The target is AmpD, a 1,6-anhydro-N-acetylmuramyl-L-alanine amidase involved in recycling fragments of the bacterial cell wall. The site considered here combines loops with a short stretch of strand and neighbouring helices, and the binder is a 69-residue minibinder. All structures and outcomes below are computed predictions, and no binding has been measured.

Target sequence: MTTPNINNGWLPQAQHRESPHADERPDANDISVLVVHGISLPAGEFGGPYIDDLFMGTLDTSAHPDFAVLEGLRVSAHCLIRRDGELIQYVPFHRRAWHAGRSHYCGRRRCNDFTIGIELEGTDHQPYTNEQYQRLAEVARQLIEYYPGLTRRRIVGHEHIAPVRKTDPGPAFDWQRFHQLLSKKV

Starting binder sequence: RDDEFRNSLIVDNDADLEAFLKKYDITIELEDGGKFKVKLPDGKSIIINYIEDEDGDRQFFIFFYDERD

On the target, the site takes in the loop from H104 to R108, the segment from R152 to K166, and helical residues from W175 to S183. The starting binder meets it mainly through its first, third and fourth strands. Every swap changes a binder residue, and every mutant is built on the running best, which is initially the starting design.

The first mutant is S8P+R58W. Binder S8, in the first strand, hydrogen-bonds to the backbone of target C106 and G107, while R58, in the fourth strand, has no lasting contact. This variant is predicted to bind the target far less avidly than the running best. No reliable pose emerges. Proline lacks an amide hydrogen and distorts strands, so it may break the backbone pairing with G107, although the bulky tryptophan could also contribute.

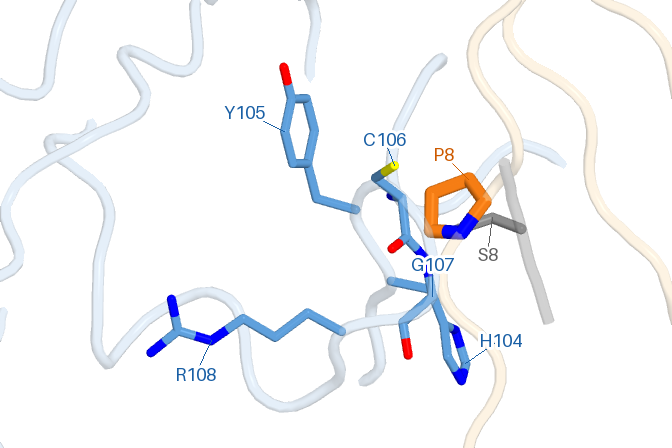
S8P overlaid on the earlier pose beside target H104 to R108, with the old side chain in gray, the new one in orange and target residues in blue. Here and below, any dashes link polar atoms that lie close in one sampled model; the text goes by what most predictions agree on, which may be fewer bonds.

In D12Y+F61Y, the binder's loop residue D12 starts in a salt bridge with target R153, and fourth-strand F61 lies against target V156 and H160. The pair likely makes the binder much looser than the running best, and the prediction settles on no definite complex. Tyrosine cannot supply the charge of D12, and at position 61 it may push a hydroxyl into a largely nonpolar contact. Either could account for the result.

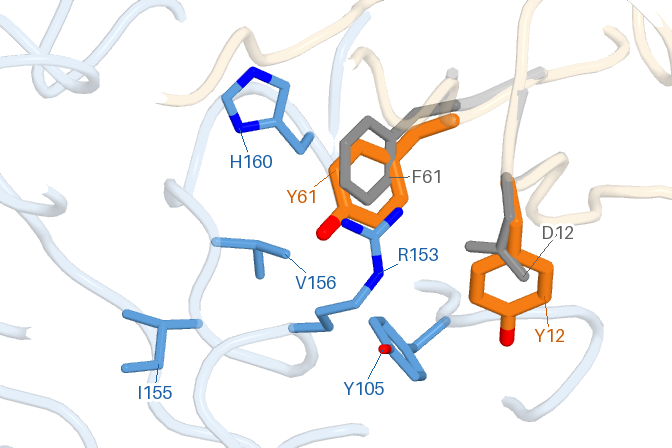
F61Y and D12Y overlaid on the earlier pose, near target R153, V156 and H160.

E52Q+F61M alters binder E52, which rests on target Q176 from the third strand, together with the same phenylalanine. Against the running best, it is predicted to leave a much poorer binder, again without a dependable pose. Both replacements of F61 accompany large losses, suggesting that V156 and H160 suit a flat, nonpolar ring, but neither replacement is tested alone.

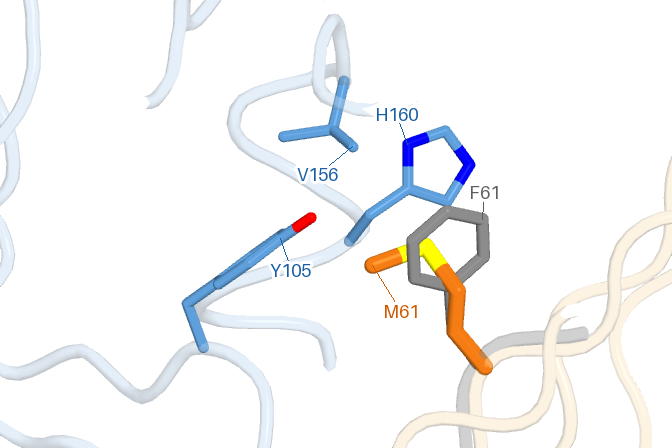
F61M overlaid on the earlier pose, with target Y105, V156 and H160.

I51V+E52S shortens adjacent third-strand residues: I51, which sits against target V156, H160 and W175, and E52, which leans on Q176. The variant's predicted affinity for the target is roughly maintained, and the running best stands. V51 keeps H160 and W175 but loses V156, while S52 only grazes the target's helix. The backbones of binder Y50 and E54 gain hydrogen bonds to H160 and Q176 as those from D53 and Q59 lapse. Valine retains the branched, strand-favoring character of isoleucine, which may be enough here.

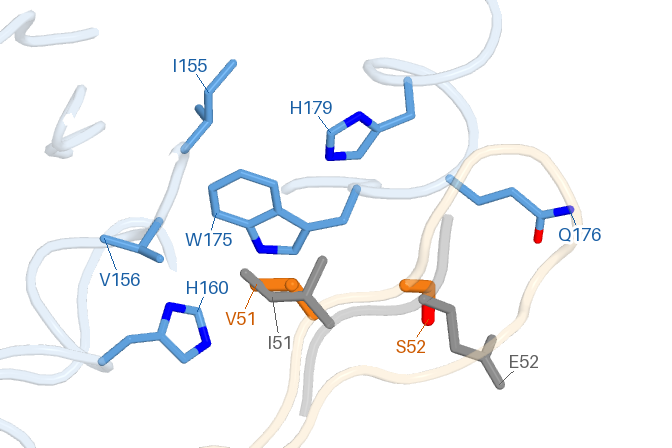
I51V and E52S among target V156, H160, W175, Q176 and H179.

I47Y+D53K also changes the third strand, where I47 touches target P163, and D53 lies on H179 while bonding through its backbone to Q176. The predicted consequence is greatly weakened binding. Y47 still meets P163, but K53 only brushes Q176 and H179. Elsewhere, binder S8 loses its backbone pairing with G107 and F63 leaves H104, despite new salt bridges from D2 to target R109 and from K35 to target E159. A lysine near target R153 may be unfavorable, though the larger residue at 47 could equally unsettle the fit.

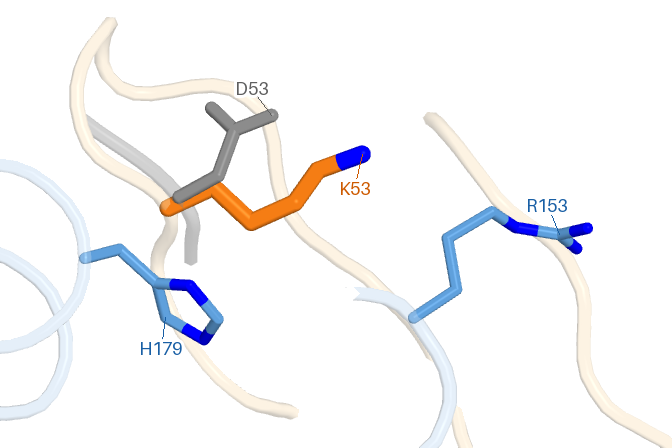
D53K beside target R153 and H179.

Q59A+Y65F acts on the fourth strand. Q59 contacts target R153 and hydrogen-bonds to its backbone, and Y65 rests on V164. The variant is expected to bind far less avidly than the running best, and it cannot be placed on the target with confidence. Alanine removes the reach and polarity of glutamine, while phenylalanine removes only a hydroxyl. The former is the larger chemical change, but their effects are not separated.

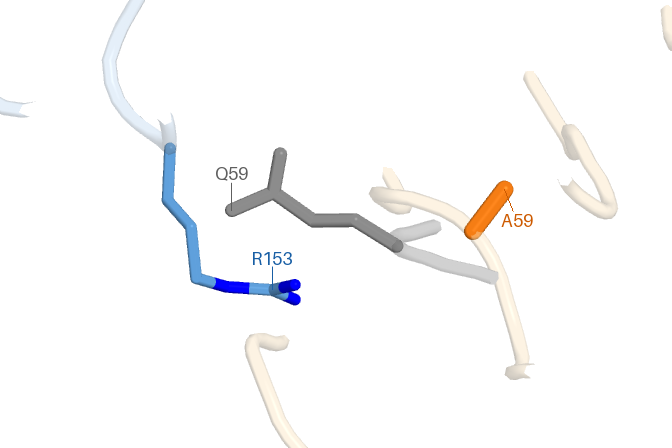
Q59A overlaid on the earlier pose, next to target R153.

E54Y+Q59Y again replaces the glutamine at R153, along with the binder's loop residue E54, which forms a salt bridge with target R152 and lies against H179 and Q180. Relative to the running best, these swaps likely make a much looser binder. The model finds no convincing arrangement. Losing the acid opposite R152 is a plausible cause, as is crowding this polar edge with aromatic rings.

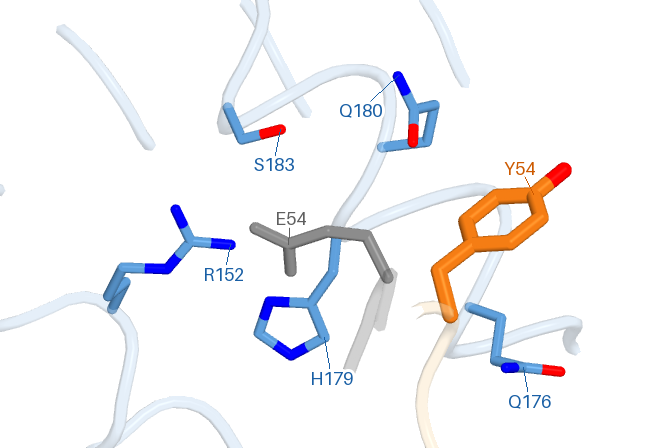
E54Y overlaid on the earlier pose, with target R152, H179 and Q180.

Q59D+Y65V returns to the binder residues that touch target R153 and V164. It is predicted to leave the binder far poorer than the running best, with its placement unresolved. An acid might seem suited to an arginine, but aspartate is shorter than glutamine, lacks its side-chain hydrogen-bond donor and is less suited to a strand. Valine may also fall short of V164.

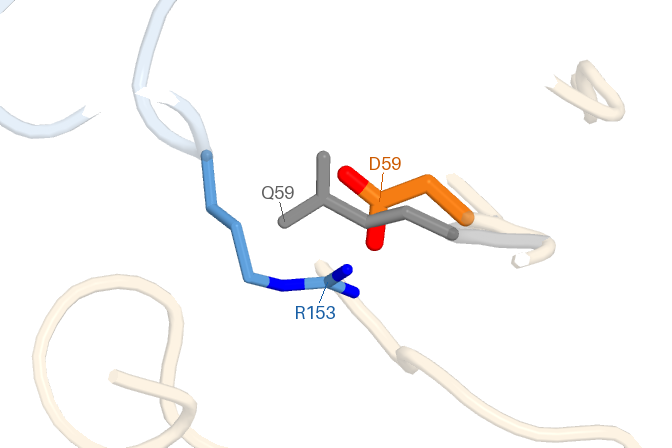
Q59D overlaid on the earlier pose, beside target R153.

N49T+F63H changes third-strand N49, which touches target H160, and fourth-strand F63, which contacts H104, P163 and V164. The variant's predicted affinity increases, and it becomes the running best, carrying both swaps forward. H63 stays against P163 and adds a hydrogen bond to the backbone of H104, while T49 only skims H160 and P163. Binder E4 gains a salt bridge with target R109, and Q59 loses its hydrogen bond. Histidine may suit this spot by combining a flat ring with a polar group for exposed backbone, and threonine may steady the strand, so the credit belongs to the pair.

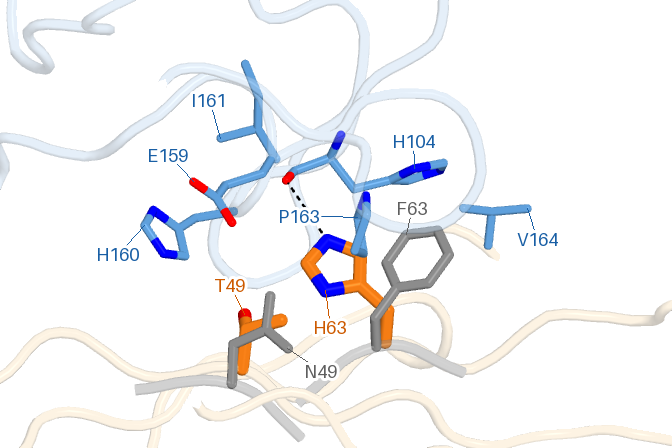
F63H and N49T near target H104, H160, P163 and V164.

In I10M+Q59H, first-strand I10 begins against target Y105 and C106, and Q59 is now only lightly in touch with R153. The computed consequence is sharply weakened binding. M10 makes only glancing contacts, whereas H59 settles against R153. That arginine exchanges its salt bridge with binder D12 for bridges with D53 and E54, and the E4 bridge to R109 disappears. The new charge pairs apparently do not compensate, perhaps because flexible methionine fits the target's loop less snugly than isoleucine.

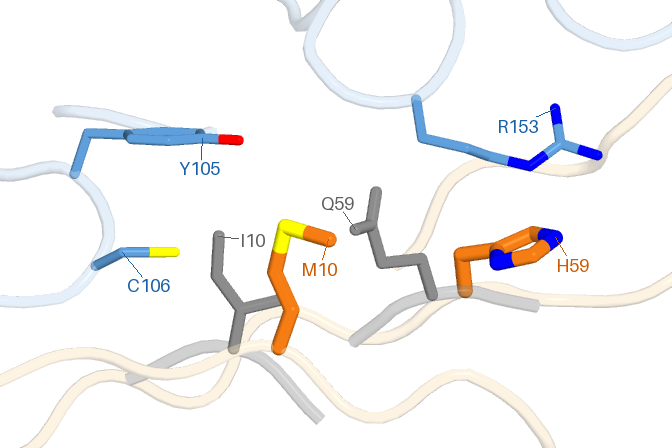
I10M and Q59H with target Y105, C106 and R153.

Q59D+H63Y replaces the glutamine near R153 and the histidine that touches P163 and bonds to the H104 backbone. The variant is predicted to bind much less avidly than the running best and yields no trustworthy pose. Tyrosine may be too long for a space that accepts phenylalanine or histidine. However, Q59D also appears in an earlier large loss and could be responsible here.

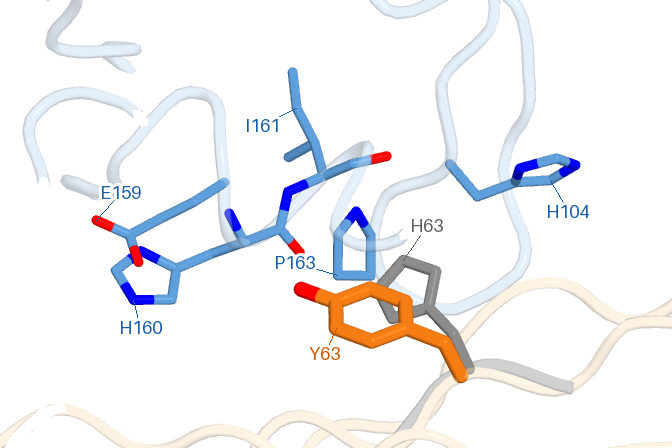
H63Y overlaid on the earlier pose, near target H104, H160, I161 and P163.

S8D+G33D changes the serine bonded to the backbone of target C106 and G107, and a loop glycine with no persistent target contact. Relative to the running best, the pair is predicted to make a tighter binder, and both swaps are kept in the new running best. D8 still hydrogen-bonds to the C106 and G107 backbone and now also nestles against H104, Y105 and C106. D33 makes no steady contact, and the E4 bridge to R109 is lost. The fuller fit of D8 is the visible explanation, although D33 could help indirectly through the binder's loop.

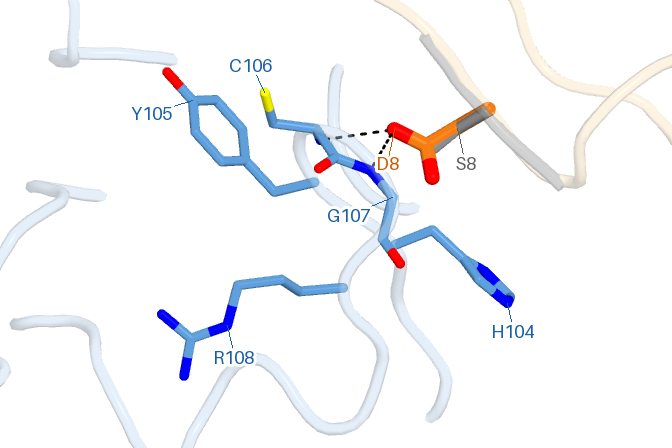
S8D against target H104, Y105, C106, G107 and R108.

N7V+Q59D alters the binder's loop residue N7, which lies on target H104, and the glutamine that grazes R153. Against the running best, it is predicted to leave a far poorer binder, with no well-defined pose. Valine may disfavor the loop shape that asparagine allows. Every mutant that replaces Q59 also fares badly, yet each carries another swap, and the glutamine's slight contact does little to explain the pattern.

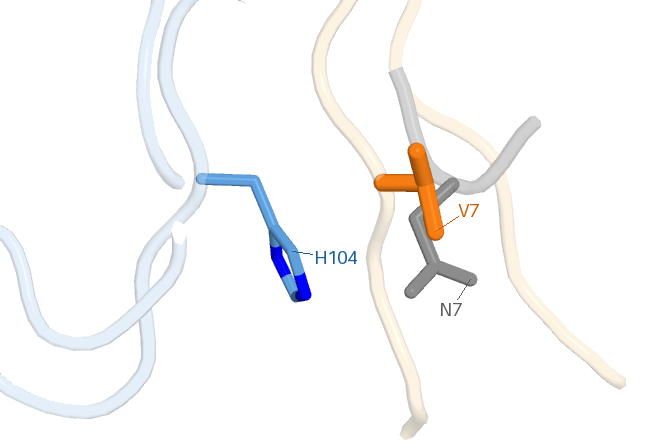
N7V overlaid on the earlier pose, beside target H104.

D12E+E52I lengthens the acid paired with target R153 and replaces E52, which now both rests on Q176 and pairs with it backbone to backbone. The variant's predicted affinity is essentially maintained, and neither swap is kept. E12 preserves the salt bridge, and I52 preserves both interactions with Q176. Binder D53 loses its hold on Q176 and H179, while the E54 backbone bonds to Q180 and H63 trades packing on H104 for a hydrogen bond. Position 52 seems to contribute largely through its backbone.

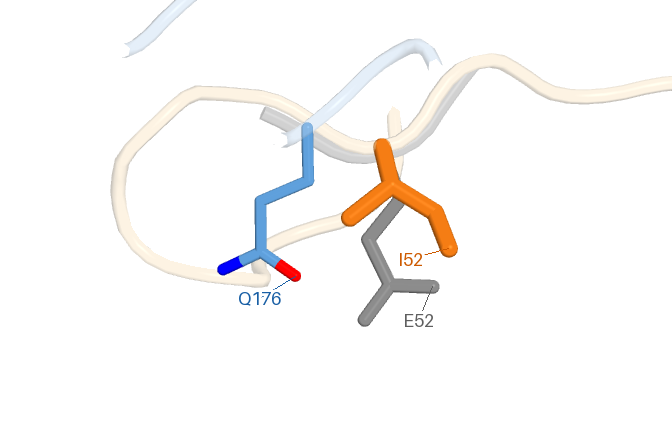
E52I next to target Q176.

F5Y+D12E combines the same lengthening of the acid at R153 with a swap at loop residue F5, which has no stable target contact. The predicted consequence is preserved binding, and the running best is unchanged. Y5 likewise makes no lasting contact. E12 now only skims R153, while binder Q59 regains its hydrogen bond to that residue's backbone. The salt bridge therefore appears dispensable in this setting, perhaps because the glutamine compensates.

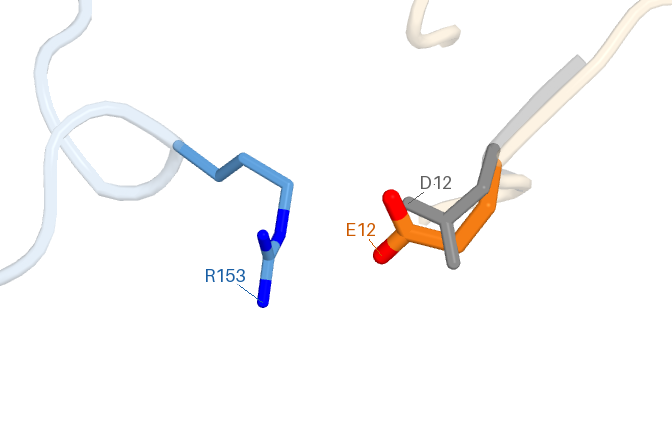
D12E beside target R153.

L17F+E52I changes L17, a residue of the binder's first helix without steady target contact, and E52 at Q176. The variant is expected to bind about as well as the running best and is not carried forward. F17 stays out of the interface, and I52 again retains the contacts of glutamate. Binder D53 shifts from Q176 and H179 to a salt bridge with R153, the E54 backbone bonds to Q180, and H63 comes off H104. This supports the inference that position 52 needs no charge.

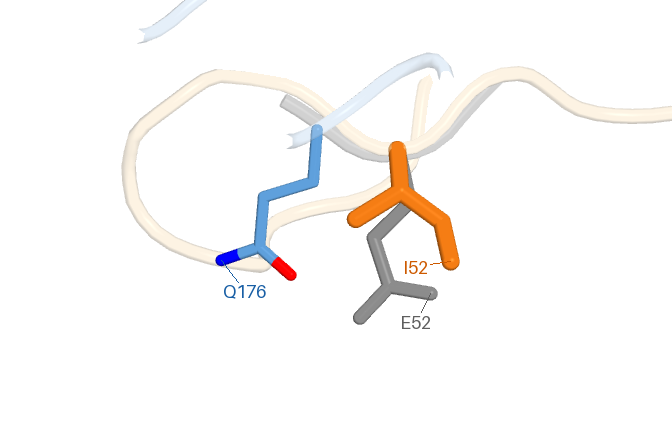
E52I against target Q176.

N7G+I51P replaces the asparagine on target H104 and the isoleucine that contacts V156, H160 and W175. It likely makes the binder far looser than the running best, and no credible complex is predicted. Unlike valine, proline at 51 would be expected to distort the third strand, whose neighbouring residues make backbone hydrogen bonds to the target. Glycine at 7 also removes a contact and adds flexibility, so the cause remains shared.

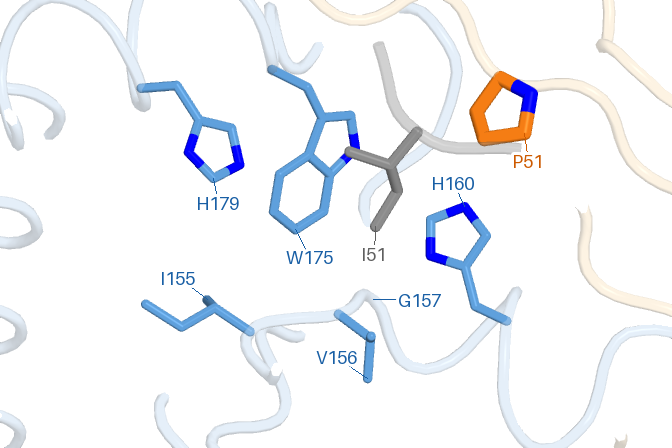
I51P overlaid on the earlier pose, near target V156, H160 and W175.

The best design overall is the starting binder with S8D+G33D+N49T+F63H. It is predicted to bind better than the start, and its interface is modelled with confidence. In this complex, binder H63 lies against target H104, I161 and P163 and bonds to the H160 backbone, while binder K35 bonds to the backbone of P163 and K166.

Final binder sequence: RDDEFRNDLIVDNDADLEAFLKKYDITIELEDDGKFKVKLPDGKSIIITYIEDEDGDRQFFIHFYDERD

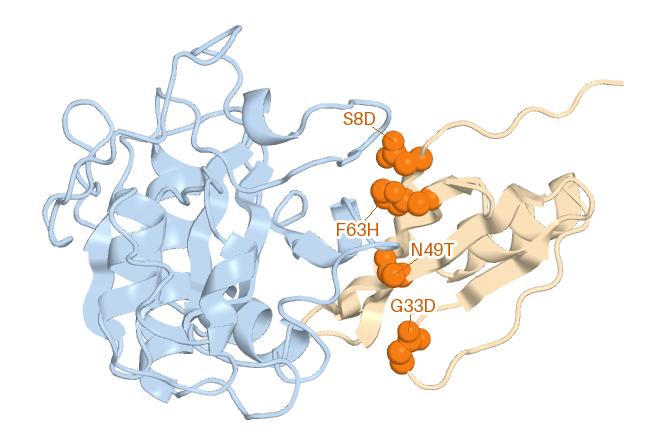
The whole final complex, with the target in pale blue, the binder in pale orange and the side chains that differ from the start as orange spheres.

Within the limits of swaps made in pairs, the predictions favor a binder that combines nonpolar packing with hydrogen bonds to the target's exposed backbone. At the target's H104 to G107 loop, they favor a short polar residue at binder position 8, with aspartate in the best design, flanked by asparagine at 7 and isoleucine at 10. The patch formed by target V156, H160 and W175 suits a branched hydrophobic residue at 51 and phenylalanine at 61. Around target H160 to V164, the preferred combination is histidine at 63 and threonine at 49, with I47 and Y65 retained.

Near target R152 and R153, the predictions favor keeping acids at binder positions 12, 53 and 54 and glutamine at 59, while position 52 accepts serine or isoleucine. They argue against proline in the contacting strands, tyrosine at 61 or 63, and lysine at 53. Additional salt bridges do not appear to make up for a looser fit against the target's H104 to G107 loop.